# Designing an antibody Fv against an Enterococcus phage holin

Target, an LLH-family phage holin from Enterococcus: MSKEIVKNEVVKVVAEMAKREVPNEVKKRTAVATINRFLNENKDLSLSDKEIDDLIEEVVSDGSE

Starting heavy chain (HC) and light chain (LC), each numbered sequentially: VH: QVQLVQSGAEVKKPGSSVKVSCKASGYTFSSYAMHWVRQAPGQGLEWMGVILHGDFPLDYNQRFKGRVTITADESTSTAYMELSSLRSEDTAVYYCARQDYDKGGLDYWGQGTLVTVSS VL: DIVMTQTPLSLSVTPGQPASISCRSSRSLYFESFGTFLHWYLQKPGQSPQLLIYKASDRFIGVPDRFSGSGSGTDFTLKISRVEAEDVGVYYCSQSLDTLFTFGQGTKLEIK

The two are predicted to dock like this:
């Protein structure tokens, strides 16, 4: 499933940032860019803009709480 | 006052490497991403890569196929770009540029470093 | 890669007259939570690029109000209401939606 594959990739980047003191705004911005780059490189995968927004909030909120 | 000051011009032979520095001042270095962009003579802007928070290289332009290494030293607020296996087509002005996460764009640029690759 | 296409590639303007530059992206640059990932830069002769407009329409600090940006989705316009001699240079649009930033080809603005 596209969301699961994309989530696994973006979680790696967010986890690396969580090892450092990084503001949530930076994590969210980086997550958006990472997702978009990954989808551009993997055209068999697709997420809607809403699915991307939801995924960002899920990944960053879990990391910040 | 935000300022990015780059190292001076370099003349290099094909096959060698160059390392360009970019010293930042006037802001909290770790709060902003640093990008590297080059411009060959008479040409447009070409993005090379980005490093987050002074120590996390996030991505590189695959056109360079691993010839680019971006690093930083947070203690001196200095970013570095090293380009290896230089070719004549790498002759360009190399810029560092800071990204503001809220604005999204490259809000401050270094003065540029001319790297000339010639035999 | 997100392709950014500018038109025209060069523009010759009488001082005091308006100028308009178009930029088109190969995909939408809009995300509701973050706004529009489209930015405009000016590179004056012999200088580094400088940010003019971010998020399609917001002027960067110190940029005169004769510069304005507009557009949405994939089609964007930079306008200069009254061109001055200091506006000479090359204008670039760029996207930051992707980690791999891309730039338009540039539009050279000259005074005739």
């Amino acid at each position: 499933m596209s969301k699961e594959i994309v989530k696994n990739e973006v979680v790696k980047v967010v986890a690396e940032m969580a090892k450092r003191e990084v503001p949530n705004e930076v994590k969210k911005r980086t997550a958006v860019a990472t997702i978009n780059r990954f989808l551009n490189e993997n055209k068999d995968l697709s997420l809607s803009d809403k699915e991307i927004d939801d995924l960002i909030e899920e990944v960053v909120s879990d990391g910040s709480e | 006052q935000v300022q990015l000051v780059q190292s001076g011009a370099e003349v290099k032979k094909p096959g060698s490497s160059v390392k360009v520095s970019c010293k930042a001042s006037g802001y909290t270095f770790s709060s902003y991403a640093m990008h590297w962009v080059r411009q060959a003579p008479g040409q447009g802007l070409e993005w090379m890569g980005v490093i987050l928070h002074g120590d996390f290289p996030l991505d590189y332009n695959q056109r360079f196929k691993g010839r680019v290494t971006i690093t930083a030293d947070e203690s001196t607020s200095t970013a570095y770009m090293e380009l290896s296996s230089l070719r004549s087509e790498d002759t360009a002005v190399y810029y560092c540029a800071r990204q503001d996460y809220d604005k999204g764009g490259l809000d401050y640029w270094g003065q540029g470093t001319l790297v000339t690759v010639s035999s | 890669d997100i392709v950014m296409t500018q038109t025209p590639l060069s523009l010759s303007v009488t001082p005091g007259q308006p100028a308009s530059i178009s930029c088109r992206s190969s995909r939408s640059l809009y995300f509701e939570s973050f706004g529009t990932f489209l930015h405009w830069y000016l590179q004056k002769p012999g200088q580094s690029p400088q940010l003019l407009i971010y998020k399609a329409s917001d002027r960067f600090i110190g940029v005169p109000d004769r510069f304005s940006g507009s557009g949405s989705g994939t089609d964007f316009t930079l306008k200069i209401s009254r061109v001055e001699a200091e506006d000479v240079g090359v204008y670039y649009c760029s996207q930051s939606l992707d980690t791999l930033f891309t730039f338009g080809q540039g539009t050279k603005l000259e005074i005739k």

None of these binders was made or tested; all structures and outcomes are computed.

## LC L97F and LC L100V

What happens to binding with LC L97F and LC L100V? It likely stays put, so the starting design remains the baseline. LC F97 keeps leucine's packing and backbone hydrogen bond with target N36, and LC V100 still rests on target R37.

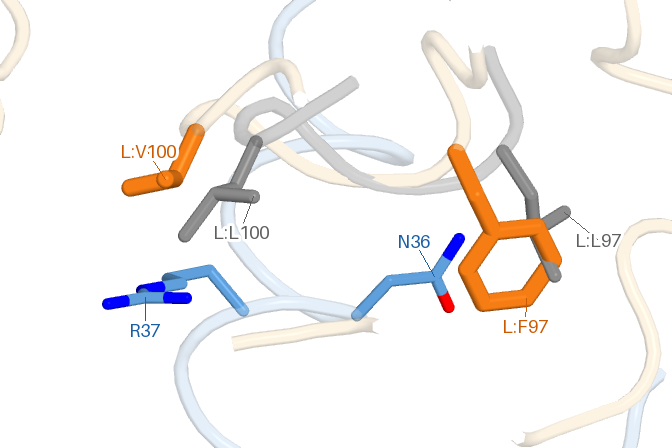
LC L97F and L100V by target N36 and R37, with old side chains gray, new ones orange and target residues blue. The close-ups each come from a single predicted structure, whose polar contacts are dashed; the description keeps to bonds found in a majority of the models.

## HC F56V and LC R27Y

Do HC F56V and LC R27Y make the binder stickier? No, it is predicted to be less sticky. In the baseline, HC F56 covers target V13, E16 and M17, while LC R27 grazes target N36. Valine may cover too little, but with no reliable pose, neither mutation can be singled out.

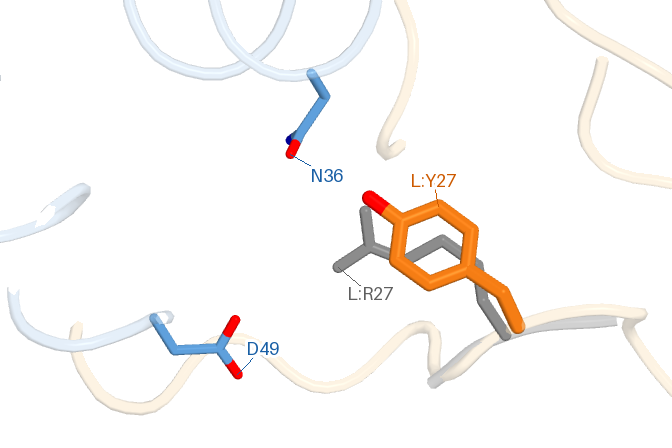
LC R27Y, overlaid on the baseline pose, near target N36 and D49.

## HC D55K

Does HC D55K improve or worsen binding? It likely worsens it. The aspartate forms a salt bridge with target R20, and the variant cannot be placed confidently. Lysine presumably turns that attraction into repulsion.

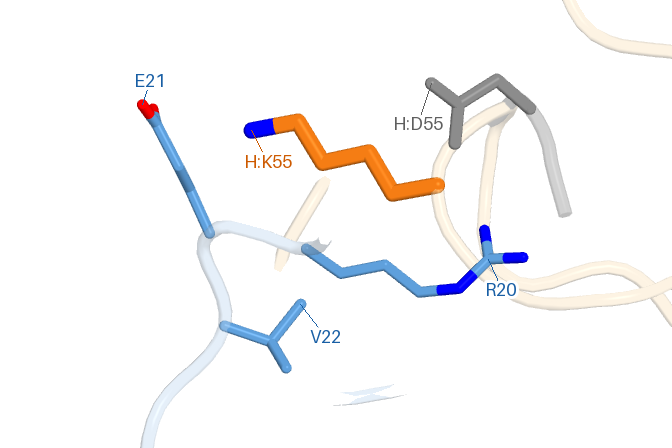
HC D55K near target R20, E21 and V22.

## HC L58F and LC F37K

Do HC L58F and LC F37K impair binding? Yes, predicted binding falls sharply, and no dependable pose remains. HC L58 normally lies against target V13 and T30, and LC F37 against target R29. Crowding at the first site or like charges at the second could be responsible.

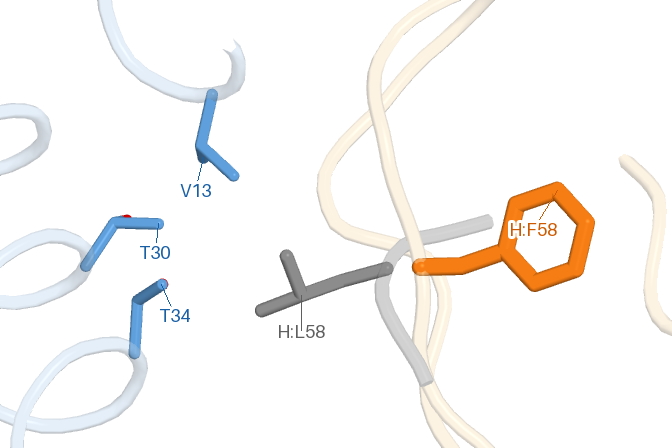
HC L58F, overlaid on the baseline pose, near target V13, T30 and T34.

## LC F34L

How does binding shift, if at all, with LC F34L? No real shift is predicted, and the baseline stands. Leucine meets target K28, R29 and V32 as phenylalanine does, suggesting that the ring is optional. The salt bridge from HC D55 to target R20 disappears without evident cost.

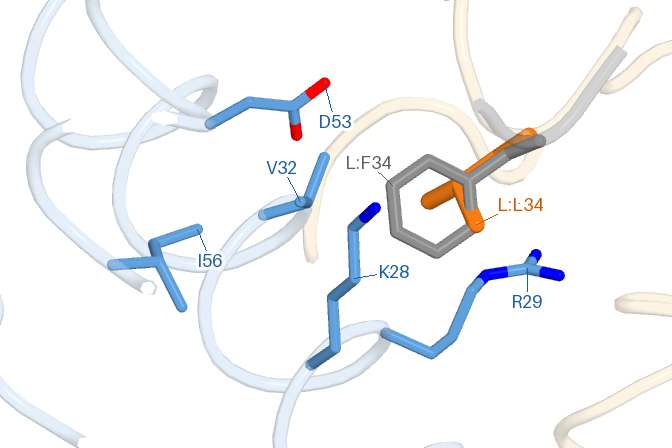
LC F34L among target K28, R29, V32, D53 and I56.

## HC L58D

With HC L58D, does the binder become less sticky? Yes, much less in the prediction, which yields no trustworthy pose. Leucine sits against target V13 and T30, where a charged carboxylate would probably pay heavily for shedding water.

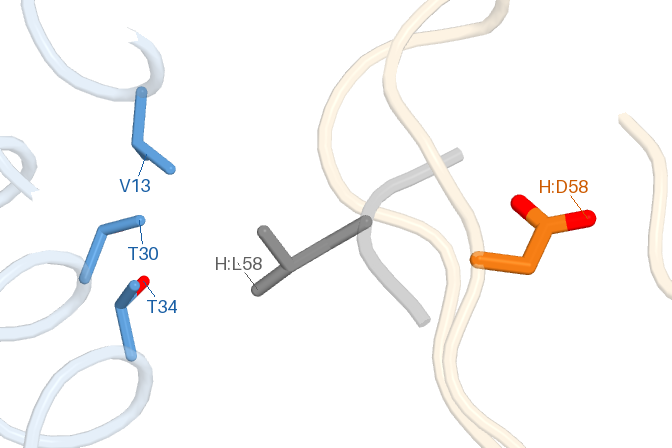
HC L58D near target V13, T30 and T34.

## LC T99V

What happens to binding in the LC T99V variant? It likely drops steeply. Threonine nestles against target A33, whereas the variant finds no convincing pose. Valine is nearly the same size, so the hydroxyl may matter, though the contacts show no hydrogen bond to explain why.

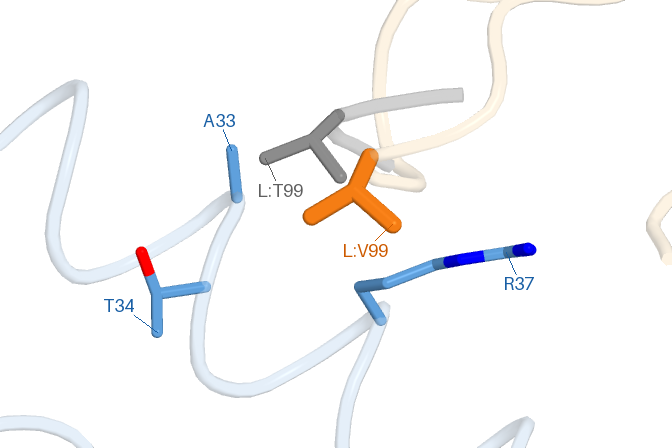
LC T99V, overlaid on the baseline pose, near target A33, T34 and R37.

## LC T99D

Does LC T99D make the binder stickier? No, it is expected to be far less sticky, and its placement is uncertain. Polarity alone apparently cannot replace threonine against target A33. Together with valine, this suggests a site suited to a small, polar, uncharged side chain.

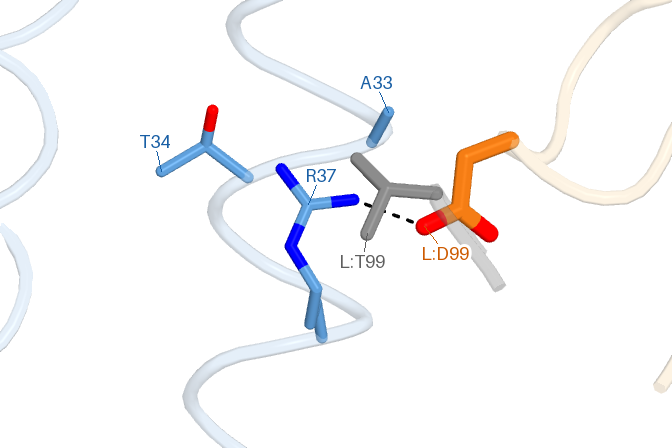
LC T99D near target A33, T34 and R37.

## HC G104D

Can you tell whether HC G104D improves or worsens binding? It improves predicted binding and becomes the baseline. Glycine hardly reaches target R29, while aspartate lies against it and forms a salt bridge. That pairing probably outweighs the losses elsewhere, including HC Y101's contact with the same arginine and LC L97's backbone hydrogen bond to target N36.

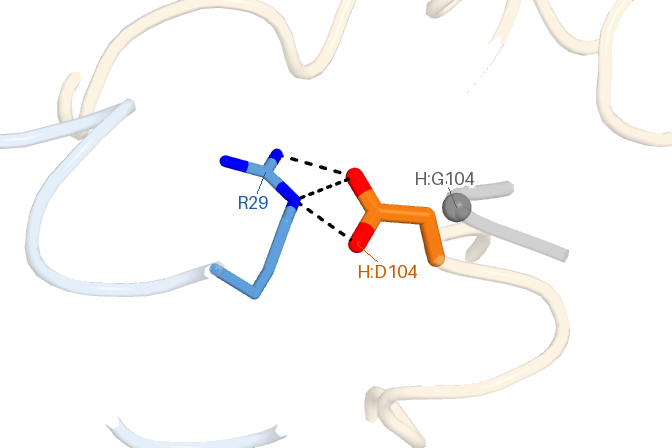
HC G104D beside target R29.

## HC F56H and LC F31I

Do HC F56H and LC F31I impair binding? Yes, modelled binding weakens. HC H56 gives up phenylalanine's hold on target V13 and E16. LC F31 spans target V32, D49, I52 and D53, but isoleucine only skims target V32 and N36. Either loss of packing could explain the decline.

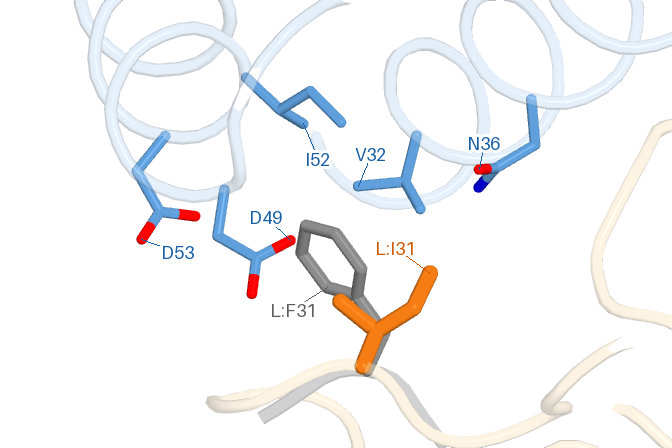
LC F31I among target V32, N36, D49, I52 and D53.

## HC D104Q

Which way, if any, does binding shift with HC D104Q? It likely shifts downward, so aspartate stays. Neutral glutamine loses the salt bridge and scarcely meets target R29. HC D102 pairs with that arginine instead, apparently without making up the difference, so the charge's position seems to matter.

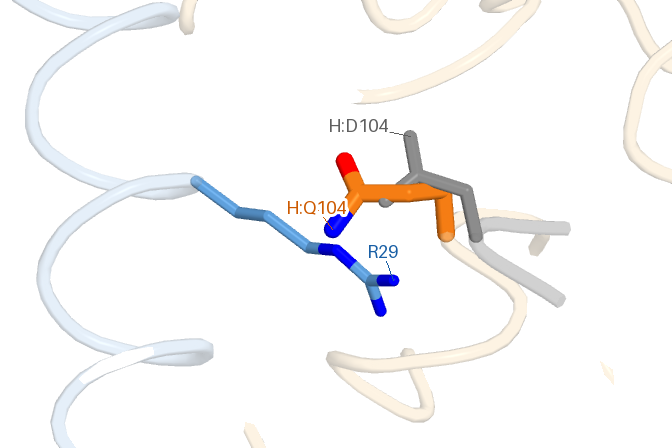
HC D104Q beside target R29.

## LC F37N

With LC F37N, does the binder become less sticky? No, it is predicted to be about equally sticky, and the baseline is unchanged. Packing against target R29 gives way to a hydrogen bond with it, plausibly an even trade, since arginine offers both a broad surface and hydrogen-bond donors.

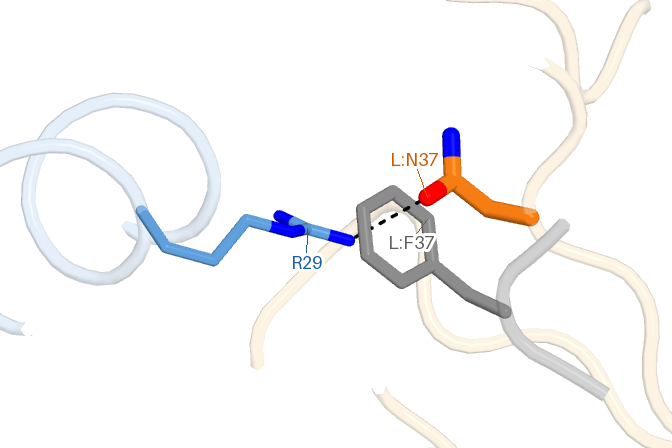
LC F37N beside target R29.

## LC D98W

What happens to binding with LC D98W? It likely goes down. Aspartate touches target N36 and forms a salt bridge with target R37. With tryptophan, the binder adopts another pose, in which the new residue meets target V32 and hydrogen-bonds to target D53. These contacts seem a poor substitute for the charge pair.

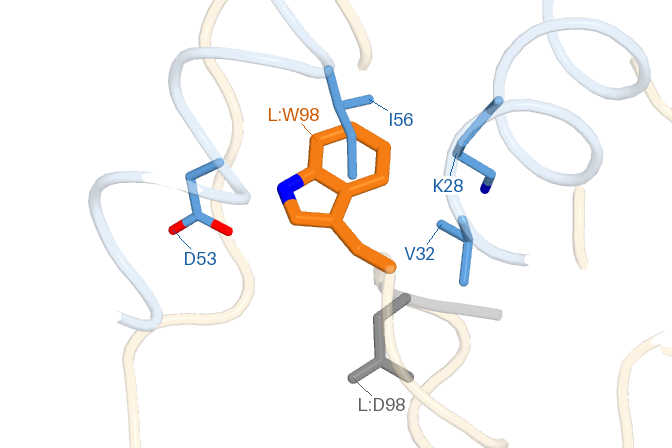
LC D98W, with the old binder overlaid on the new pose, near target K28, V32, D53 and I56.

## LC L97Y

Does LC L97Y make the binder stickier? Yes, it is predicted to, and this becomes the baseline. Tyrosine keeps the packing against target N36 and restores the backbone hydrogen bond. Elsewhere, the heavy chain leaves target V13 and gains contacts with target V22, P23 and T30. The benefit may come from this resettling rather than the ring itself, since phenylalanine here, alongside LC L100V, looks neutral.

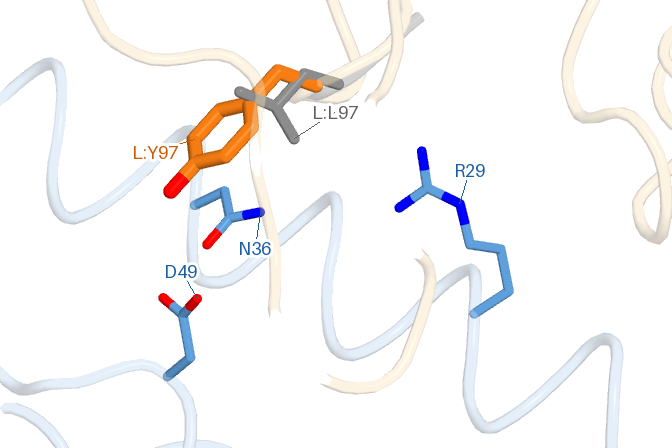
LC L97Y near target R29, N36 and D49.

## LC F37L

Does LC F37L improve or worsen binding? Neither; the prediction looks neutral, and the baseline holds. Leucine only brushes target R29, where phenylalanine presses against it, again suggesting that this ring is dispensable.

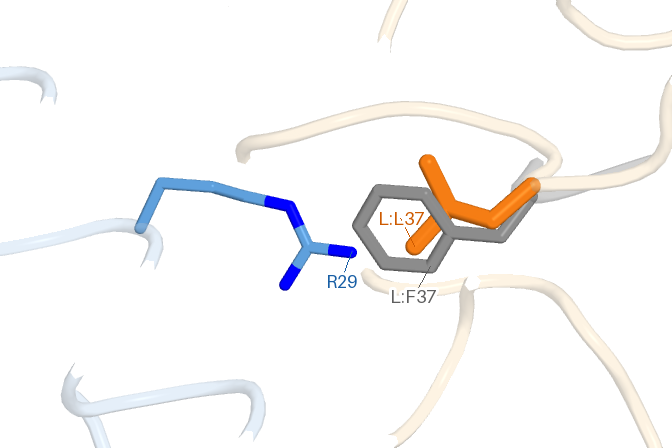
LC F37L beside target R29.

## HC F56L and LC F37L

Do HC F56L and LC F37L together impair binding? No, computed binding improves, and both enter the baseline. HC residue 56 moves from target M17 and R20 to K19 and R20, whose long hydrocarbon stems may suit leucine. HC H53 gains a hydrogen bond to the backbone of target E21, and HC L58 reaches target R20. LC F37L again loosens contact with target R29. Because it is neutral alone, the gain probably comes from HC F56L or the combination.

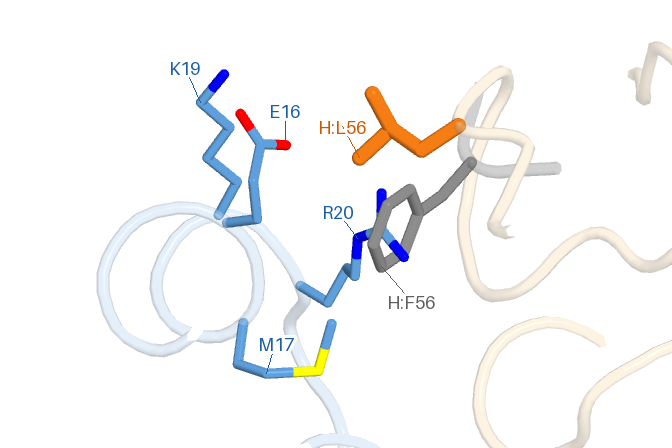
HC F56L near target E16, M17, K19 and R20.

## HC G105A and LC L100A

How does binding shift, if at all, with HC G105A and LC L100A? The predicted shift is downward, so neither is kept. LC A100 loses most of leucine's contact with target R37. HC residue 105 makes no lasting contact before or after, but replacing glycine could constrain its loop, so either mutation may contribute.

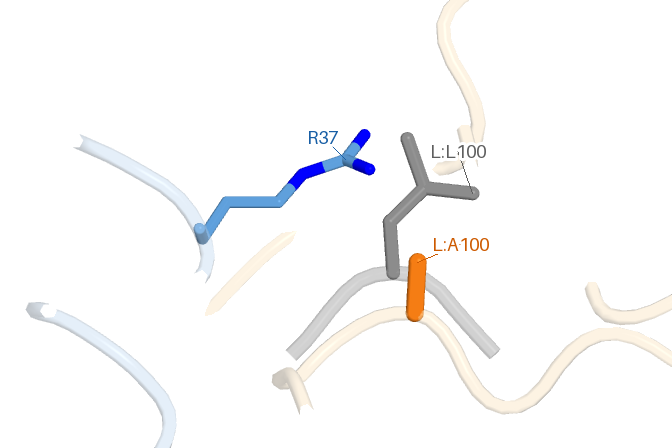
LC L100A beside target R37.

## What the target wants

The best design carries HC F56L, HC G104D, LC F37L and LC L97Y. It is predicted to bind far better than the start, with moderate confidence in its interface.

Its sequence: VH: QVQLVQSGAEVKKPGSSVKVSCKASGYTFSSYAMHWVRQAPGQGLEWMGVILHGDLPLDYNQRFKGRVTITADESTSTAYMELSSLRSEDTAVYYCARQDYDKDGLDYWGQGTLVTVSS VL: DIVMTQTPLSLSVTPGQPASISCRSSRSLYFESFGTLLHWYLQKPGQSPQLLIYKASDRFIGVPDRFSGSGSGTDFTLKISRVEAEDVGVYYCSQSYDTLFTFGQGTKLEIK

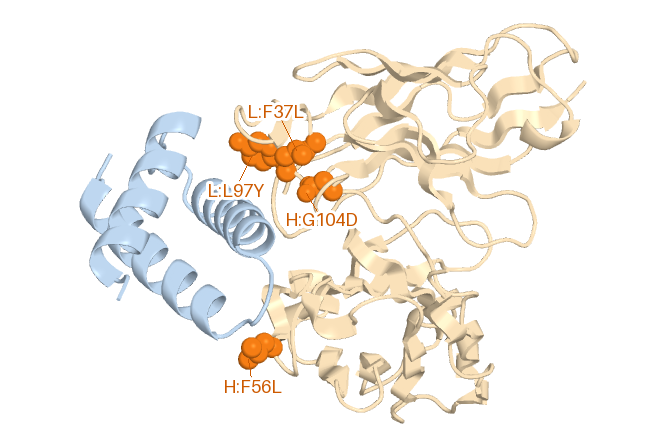
The whole final complex, with the target pale blue, the binder pale orange and the mutated side chains as orange spheres.

The predictions favor acidic partners for the target's helical arginines: HC D104 for R29, and LC D98, joined by LC D1, for R37. Between these, they favor threonine at LC 99 against target A33 and T34, and tyrosine at LC 97 against target N36.

They also favor nonpolar packing from HC L56 and L58 around target K19, R20 and T30. LC F31 and L100 look worth keeping, though that evidence comes from paired mutations. There is more freedom at LC 34, which accepts leucine, and LC 37, which accepts leucine or asparagine.

The predictions argue against removing the acids at HC 104 or LC 98, placing lysine at HC 55 or aspartate at HC 58, and exchanging LC T99 for valine or aspartate.